The target is a HEAT repeat-containing protein from Micrococcaceae.

Target sequence: MESAVRRYGADEVVDWAAGLLAGADPDDAGPDDAGLDGAGKNGVRDIRLLGGSPGWHAYWFRVWGARALLYVWDTTAAPAVVAGLSDDHWRVREMCAKVCRLRDLPEAADELVKLMADGTERVRIAAAKAIGDTCEADAAGPLLAGEFGSLREAAAAAQALDRMEQRLDRRLR

Starting nanobody (numbered sequentially, not by an antibody scheme): EVQLVESGGGLVQAGGSLRLSCVASGITDDLTYMAWYRQPPGNERDWVATIVVRSTFYADSVKGRFTVSRDNAKNTLYLQMNSLEPEDTATYYCWDVVRRIWGQGTLVTVSS

The two are predicted to dock like this:
Amino acid sequence: MESAVRRYGADEVVDWAAGLLAGADPDDAGPDDAGLDGAGKNGVRDIRLLGGSPGWHAYWFRVWGARALLYVWDTTAAPAVVAGLSDDHWRVREMCAKVCRLRDLPEAADELVKLMADGTERVRIAAAKAIGDTCEADAAGPLLAGEFGSLREAAAAAQALDRMEQRLDRRLR
Amino acid sequence: EVQLVESGGGLVQAGGSLRLSCVASGITDDLTYMAWYRQPPGNERDWVATIVVRSTFYADSVKGRFTVSRDNAKNTLYLQMNSLEPEDTATYYCWDVVRRIWGQGTLVTVSS
């Protein structure tokens, strides 16, 4: 990640990561890539700079785009992250929930609440953690009244409520 | 309700040009994350181009020939297609990444 920022600059890496998350093919570089060298992969940025690998299913490139936003950030990436909470693949939804948690995106609250009913346990856990760390009290419903599919999920919800109560200086239970 | 409507498709000879439009209606926000996809007859939908905030991205097969742009005042996304080849024959769709909605598609046929 740090070498990508040194090579391209933070704004360009943010746009690259958001573009991948939005579904851009990782083998293609837009007109703004650093293909000034002209000799590379037809101007294609190397996904290994974002900790990925070539030759994987397309949804992995969306995952790696979202993951890069844990390390480089500009608020212009927020709409792509929030949209990724509804991605077809659960790994993308989970990673976007982690980004929402780290980057404290209040506009994600409604989508995070929906993810508490997601079919995938890891997504439900990531959503619970993000709600606890970033959302207002009106998002606490799924943490309070939800039937949880596992002890891990129930523990995550309880811990999220604890963090939420401390952060908001407010009793929710 | 938000809708995307593509237009500008048609029959064109190889080497020709077309400009596709995708008009968004029922929106209150900017068109900040938009894409074009295409579905060749009998094939899966392929990514063509994406426009994000400051950057555009193109599939290798269209780079240098196609240009994506947008006009936020008209809530319209454009795809300028030059030097068309028979392999570009497909139904072209616009995709709103943020709202996760597709347009209805516009057919482009490139004859040799």

All structures and binding outcomes here are computed predictions, not measurements.

## Round 1: Positions 32 and 98

With T32Y and V98A, predicted affinity decreases sharply. In the parent, here the starting nanobody, T32 in CDR1 has no steady contact, while V98 in CDR3 rests on target P79. Alanine may be too short to cover that proline, but the variant has no reliable pose to check.

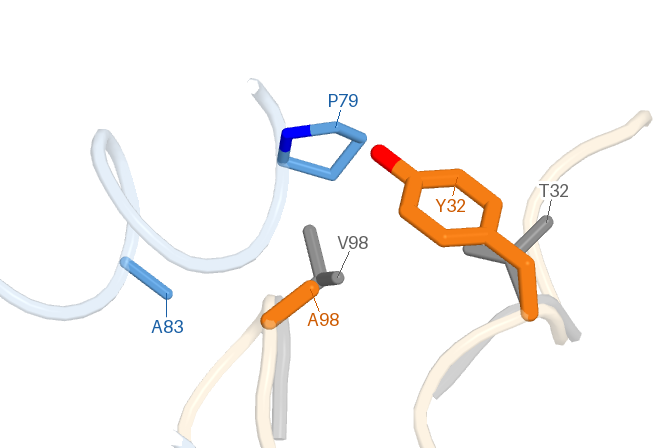
T32Y and V98A overlaid on the parent's pose near target P79 and A83, with old side chains gray, new ones orange and target residues blue. Here and below, any dashes link polar atoms that lie close in one sampled model; only those that persist from model to model count as bonds in the text.

## Round 2: Positions 56 and 59

The CDR2 edits T56M and A59Y decrease predicted affinity. Position 56 makes no lasting contact either way. Y59, unlike alanine, packs against and hydrogen-bonds to target D28. The contacts do not explain the loss: a new hydrogen bond does not guarantee a better design.

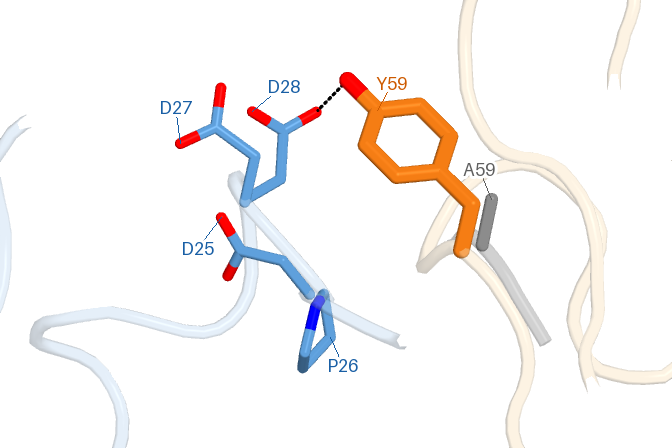
A59Y beside target D25, D27 and D28.

## Round 3: Positions 57 and 58

Predicted affinity decreases with F57L and Y58R in CDR2. F57 lies against target W16, G19 and A24, and the smaller leucine keeps only the last two. R58 grazes target D28, whereas tyrosine had no steady partner. Either edit could be responsible.

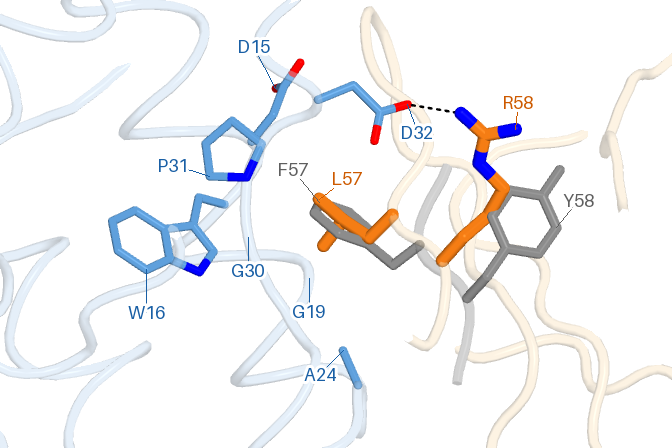
F57L and Y58R with target W16, G19 and A24.

## Round 4: Positions 58 and 98

Combining Y58S with V98Q brings a decrease in predicted affinity. Position 58 still lacks a steady contact, but the pose shifts, and Q98 meets target A22 where valine met P79. Binder Y33 also reaches A22, and binder R54 gains salt bridges to target D11 and D74. Meanwhile, binder W47 leaves target A24 and D25, and binder F57 leaves A24. The lost packing may outweigh the new charge pairs.

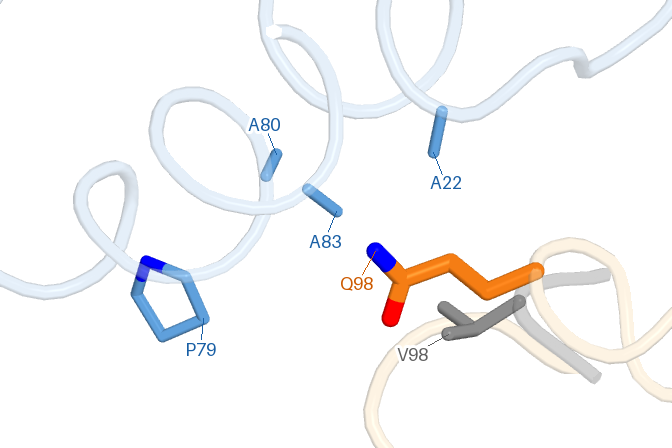
V98Q near target A22 and P79, with the parent overlaid on the new pose.

## Round 5: Positions 52 and 56

V52Y and T56H, both in CDR2, produce a large decrease in predicted affinity. The parent's V52 only brushes target D15 and G19, and T56 has no regular partner. A tyrosine ring might crowd the target helix, though the new pose is too uncertain to tell.

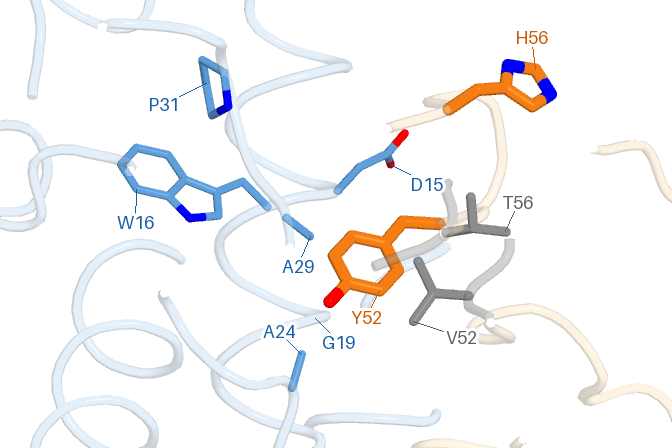
V52Y and T56H near target D15, W16 and G19.

## Round 6: Positions 57 and 100

After F57V and R100P, predicted affinity decreases steeply, and no dependable pose emerges. Valine has less reach than the ring that covered target W16, G19 and A24. In CDR3, R100 packs on target S86, hydrogen-bonds to its backbone and forms a salt bridge with target D88. Proline lacks arginine's charge and hydrogen-bond donors, and it constrains the loop, so both edits are plausible causes.

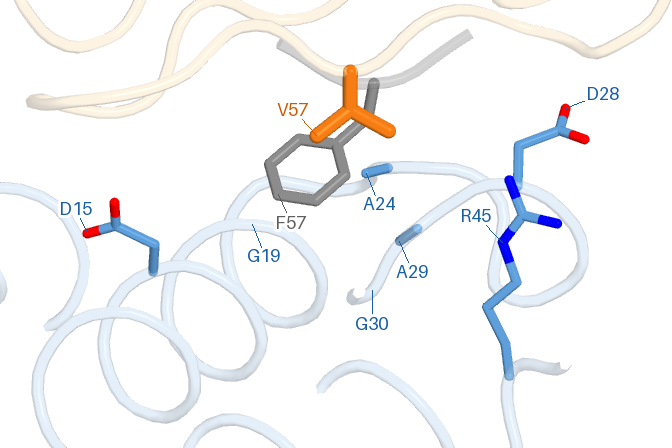
F57V beside target G19 and A24.

## Round 7: Positions 33 and 56

Y33K with T56V decreases predicted affinity greatly. Unlike the unengaged T56, Y33 in CDR1 covers target A18, P79 and A80 and hydrogen-bonds to the backbone of T76. A charged lysine probably suits this nonpolar patch poorly, although the variant cannot be placed with confidence.

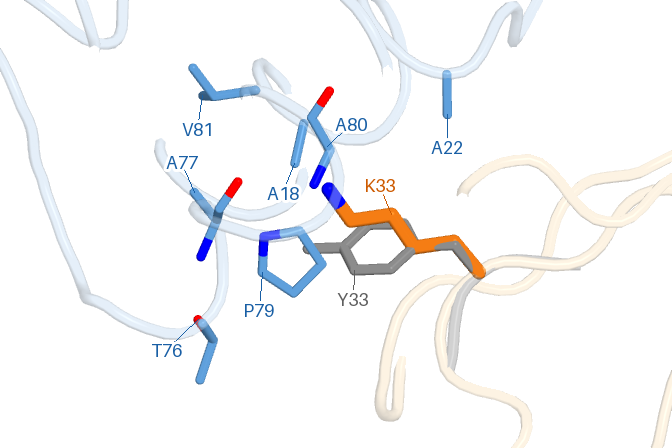
Y33K overlaid on the parent's pose, near target A18, T76, P79 and A80.

## Round 8: Positions 55 and 59

For S55Q and A59N in CDR2, predicted affinity decreases. S55 both packs against and hydrogen-bonds to target D15, while the longer glutamine keeps only the packing. N59 gains a glancing contact with target D28, and binder R54 adds a hydrogen bond to target T76. These gains may not make up for the bond to D15.

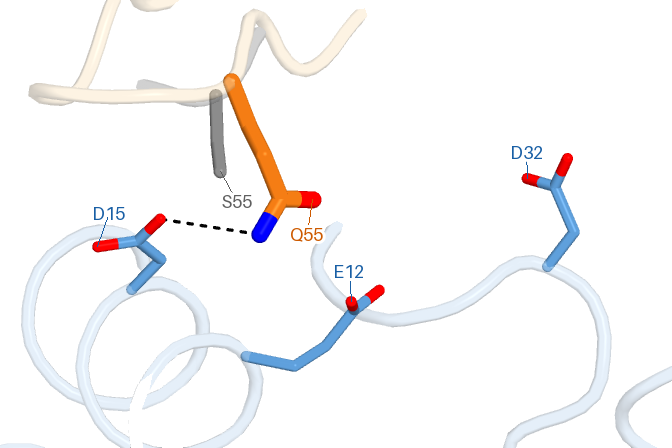
S55Q near target E12 and D15.

## Round 9: Positions 55 and 58

A large decrease in predicted affinity follows S55N and Y58H. The binding mode becomes uncertain, so new contacts cannot be read. Y58 had no steady contact to lose. Like glutamine, asparagine may fit against target D15 less well than the short serine hydroxyl, but neither is tested alone.

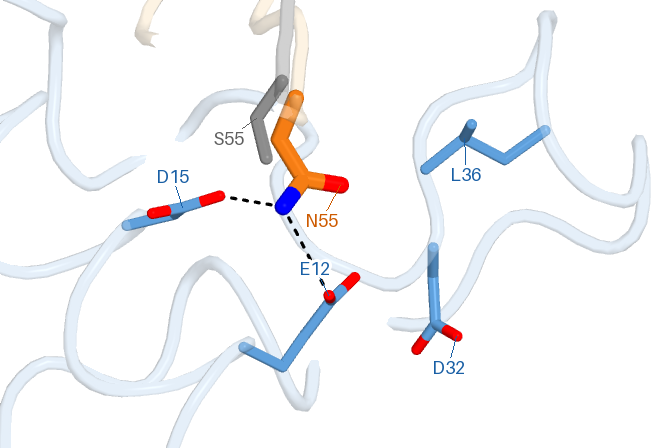
S55N near target E12 and D15.

## Round 10: Positions 53 and 97

Under V53R and V97A, predicted affinity decreases heavily, leaving no trustworthy pose. V53 in CDR2 sits on target T76, and V97 in CDR3 on target A22. Arginine may be too bulky for the first contact despite nearby aspartates, or alanine too small for the second.

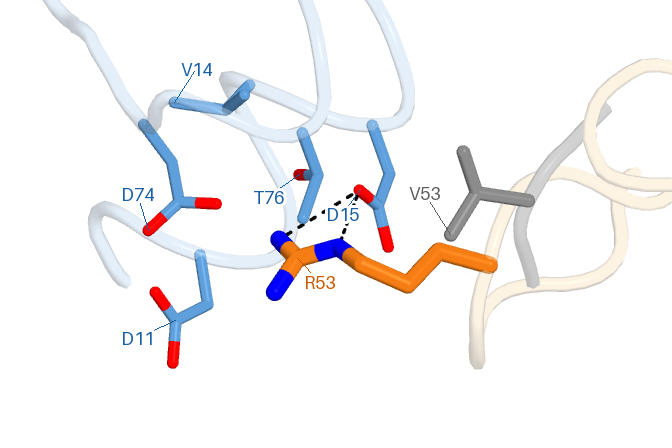
V53R near target D15, D74 and T76.

## Round 11: Positions 50 and 54

The CDR2 pair T50S and R54S decreases predicted affinity by a wide margin. T50 only skims target A24, but R54 packs against target D15 and forms a salt bridge with it. Removing that positive charge seems the likelier cause, though the variant's pose is unresolved.

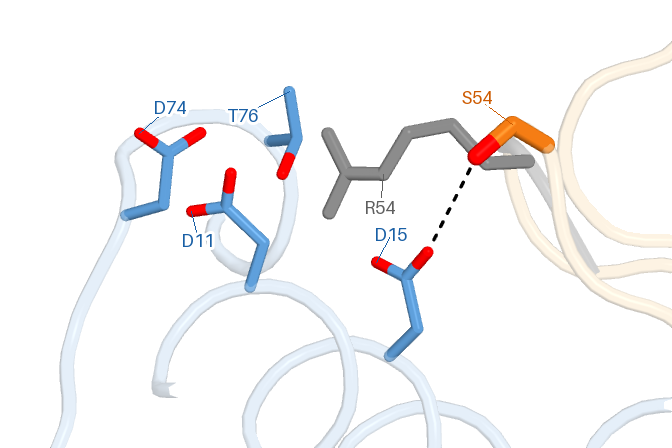
R54S with target D11, D15 and D74.

## Round 12: Positions 33 and 100

Predicted affinity decreases strongly with Y33F and R100H, and the modelled complex is unreliable. Phenylalanine keeps the ring but lacks the hydroxyl that can bond to the target's T76 backbone. Histidine is shorter than arginine and mostly neutral, so it may miss target S86 and D88. Even conservative edits can remove useful chemistry.

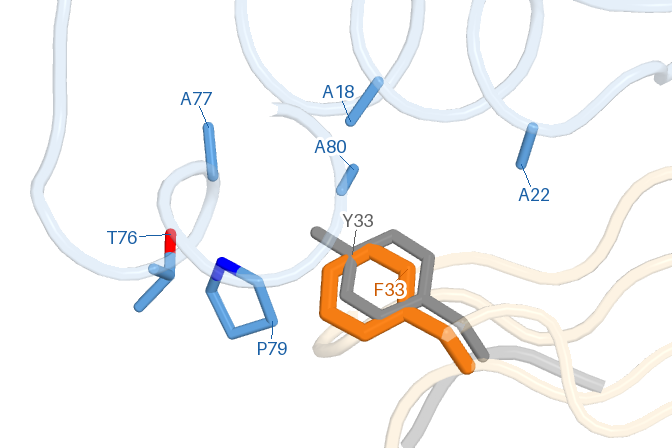
Y33F near target A18, T76, P79 and A80.

## Round 13: Positions 56 and 100

With T56S and R100K, predicted affinity increases. S56 lightly touches target N42 and G43, where threonine had no steady contact. K100 gives up the salt bridge to target D88, still packs on S86, and now also packs on target A83, moving its hydrogen bond to that residue's backbone. Lysine may fit this helix better, but the credit cannot be divided. Both edits pass into the new parent.

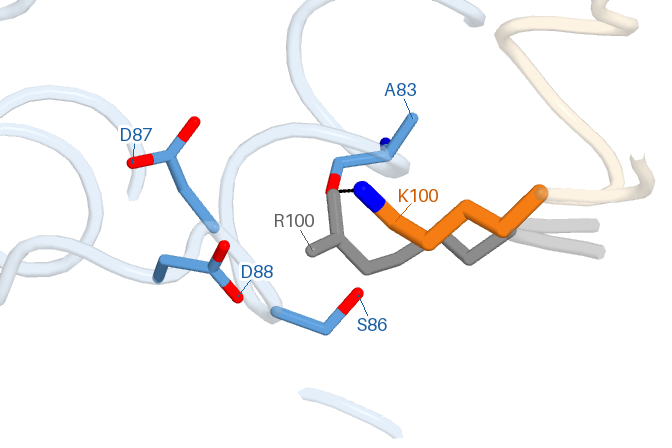
R100K with target A83, S86 and D88.

## Round 14: Positions 58 and 97

Y58D and V97E decrease predicted affinity sharply, and no convincing pose is found. In this parent, Y58 grazes target V44 and V97 rests on target A22. Both edits put negative charge at nonpolar contacts on an already acidic surface, which could explain the loss.

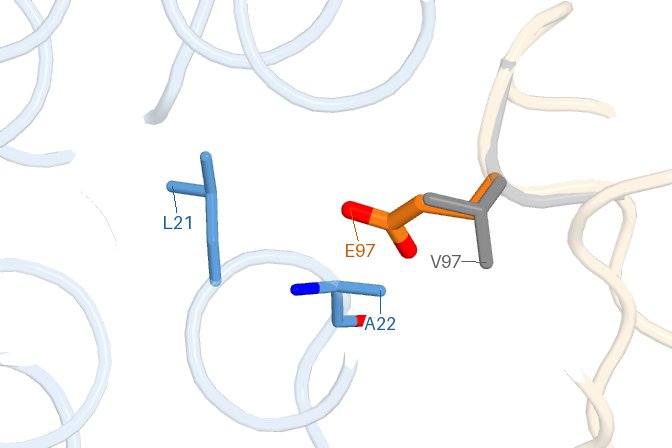
V97E overlaid on the parent's pose, beside target L21 and A22.

## Round 15: Positions 56 and 57

S56N and F57L give a large increase in predicted affinity. N56 loses serine's faint contacts with target N42 and G43. L57 keeps target G19 and A24 but drops W16 and G43. Elsewhere, binder R54 gains salt bridges to target D11 and D74, while binder D60 packs on target V44 and loses an unfavorable charge pairing with target D27. Binder K100 stops packing on S86.

The gain may therefore come from how the whole nanobody settles. F57L accompanied a decrease in round 3, with a different companion edit and parent, so leucine alone cannot be credited. Both edits are kept.

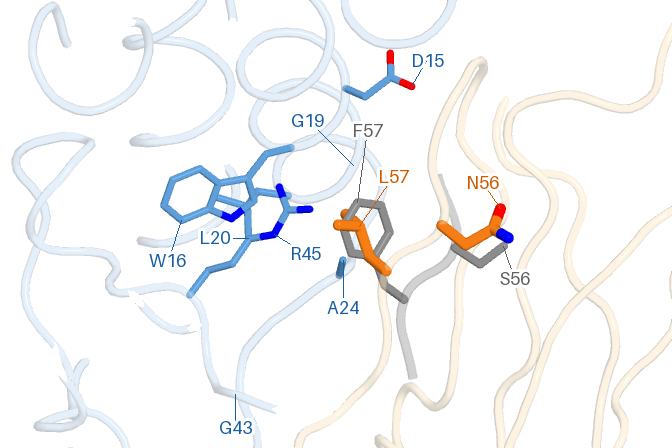
S56N and F57L near target W16, G19, A24 and G43.

## What the target wants

The best design comes from round 15 and carries T56N, F57L and R100K relative to the start. Its modelled interface is confident, and its predicted affinity is far higher.

Final sequence: EVQLVESGGGLVQAGGSLRLSCVASGITDDLTYMAWYRQPPGNERDWVATIVVRSNLYADSVKGRFTVSRDNAKNTLYLQMNSLEPEDTATYYCWDVVRKIWGQGTLVTVSS

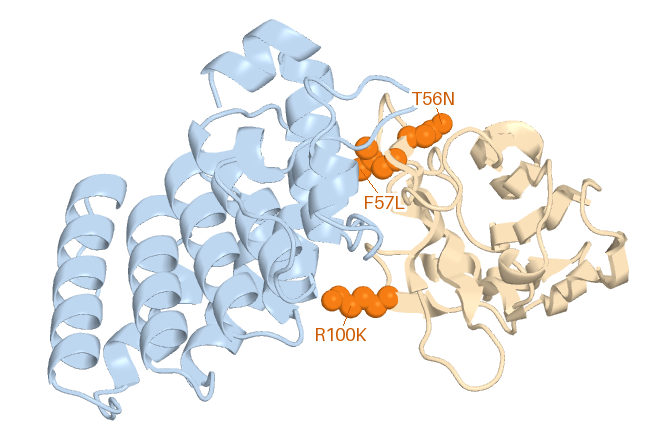
The final complex, with the target pale blue, the binder pale orange and changed side chains as orange spheres.

The predictions favor a CDR2 that complements the target's aspartates. Binder R54 pairs with D11, D15 and D74, while the small S55 and the backbone of positions 53 to 55 hydrogen-bond to D15.

They also favor nonpolar cover for the target's small residues: binder Y33 on A18, P79 and A80, with a hydrogen bond to T76; valines 53, 97 and 98 on T76, A22 and P79, respectively; and L57 on G19 and A24. Binder K100 supplies a long donor side chain for target A83 and S86. The framework contributes too, with W47 on target A24 and D25, D60 and S61 bonding to D27, and K63 meeting N42 and G43.

Since edits always come in pairs, the cautions are inferences. The predictions argue against adding charge at nonpolar contacts, shrinking the CDR3 valines, enlarging V52 or S55, and removing R54's charge or Y33's hydroxyl. Every variant replacing Y58 also fares worse, although its sparse contacts do not explain why.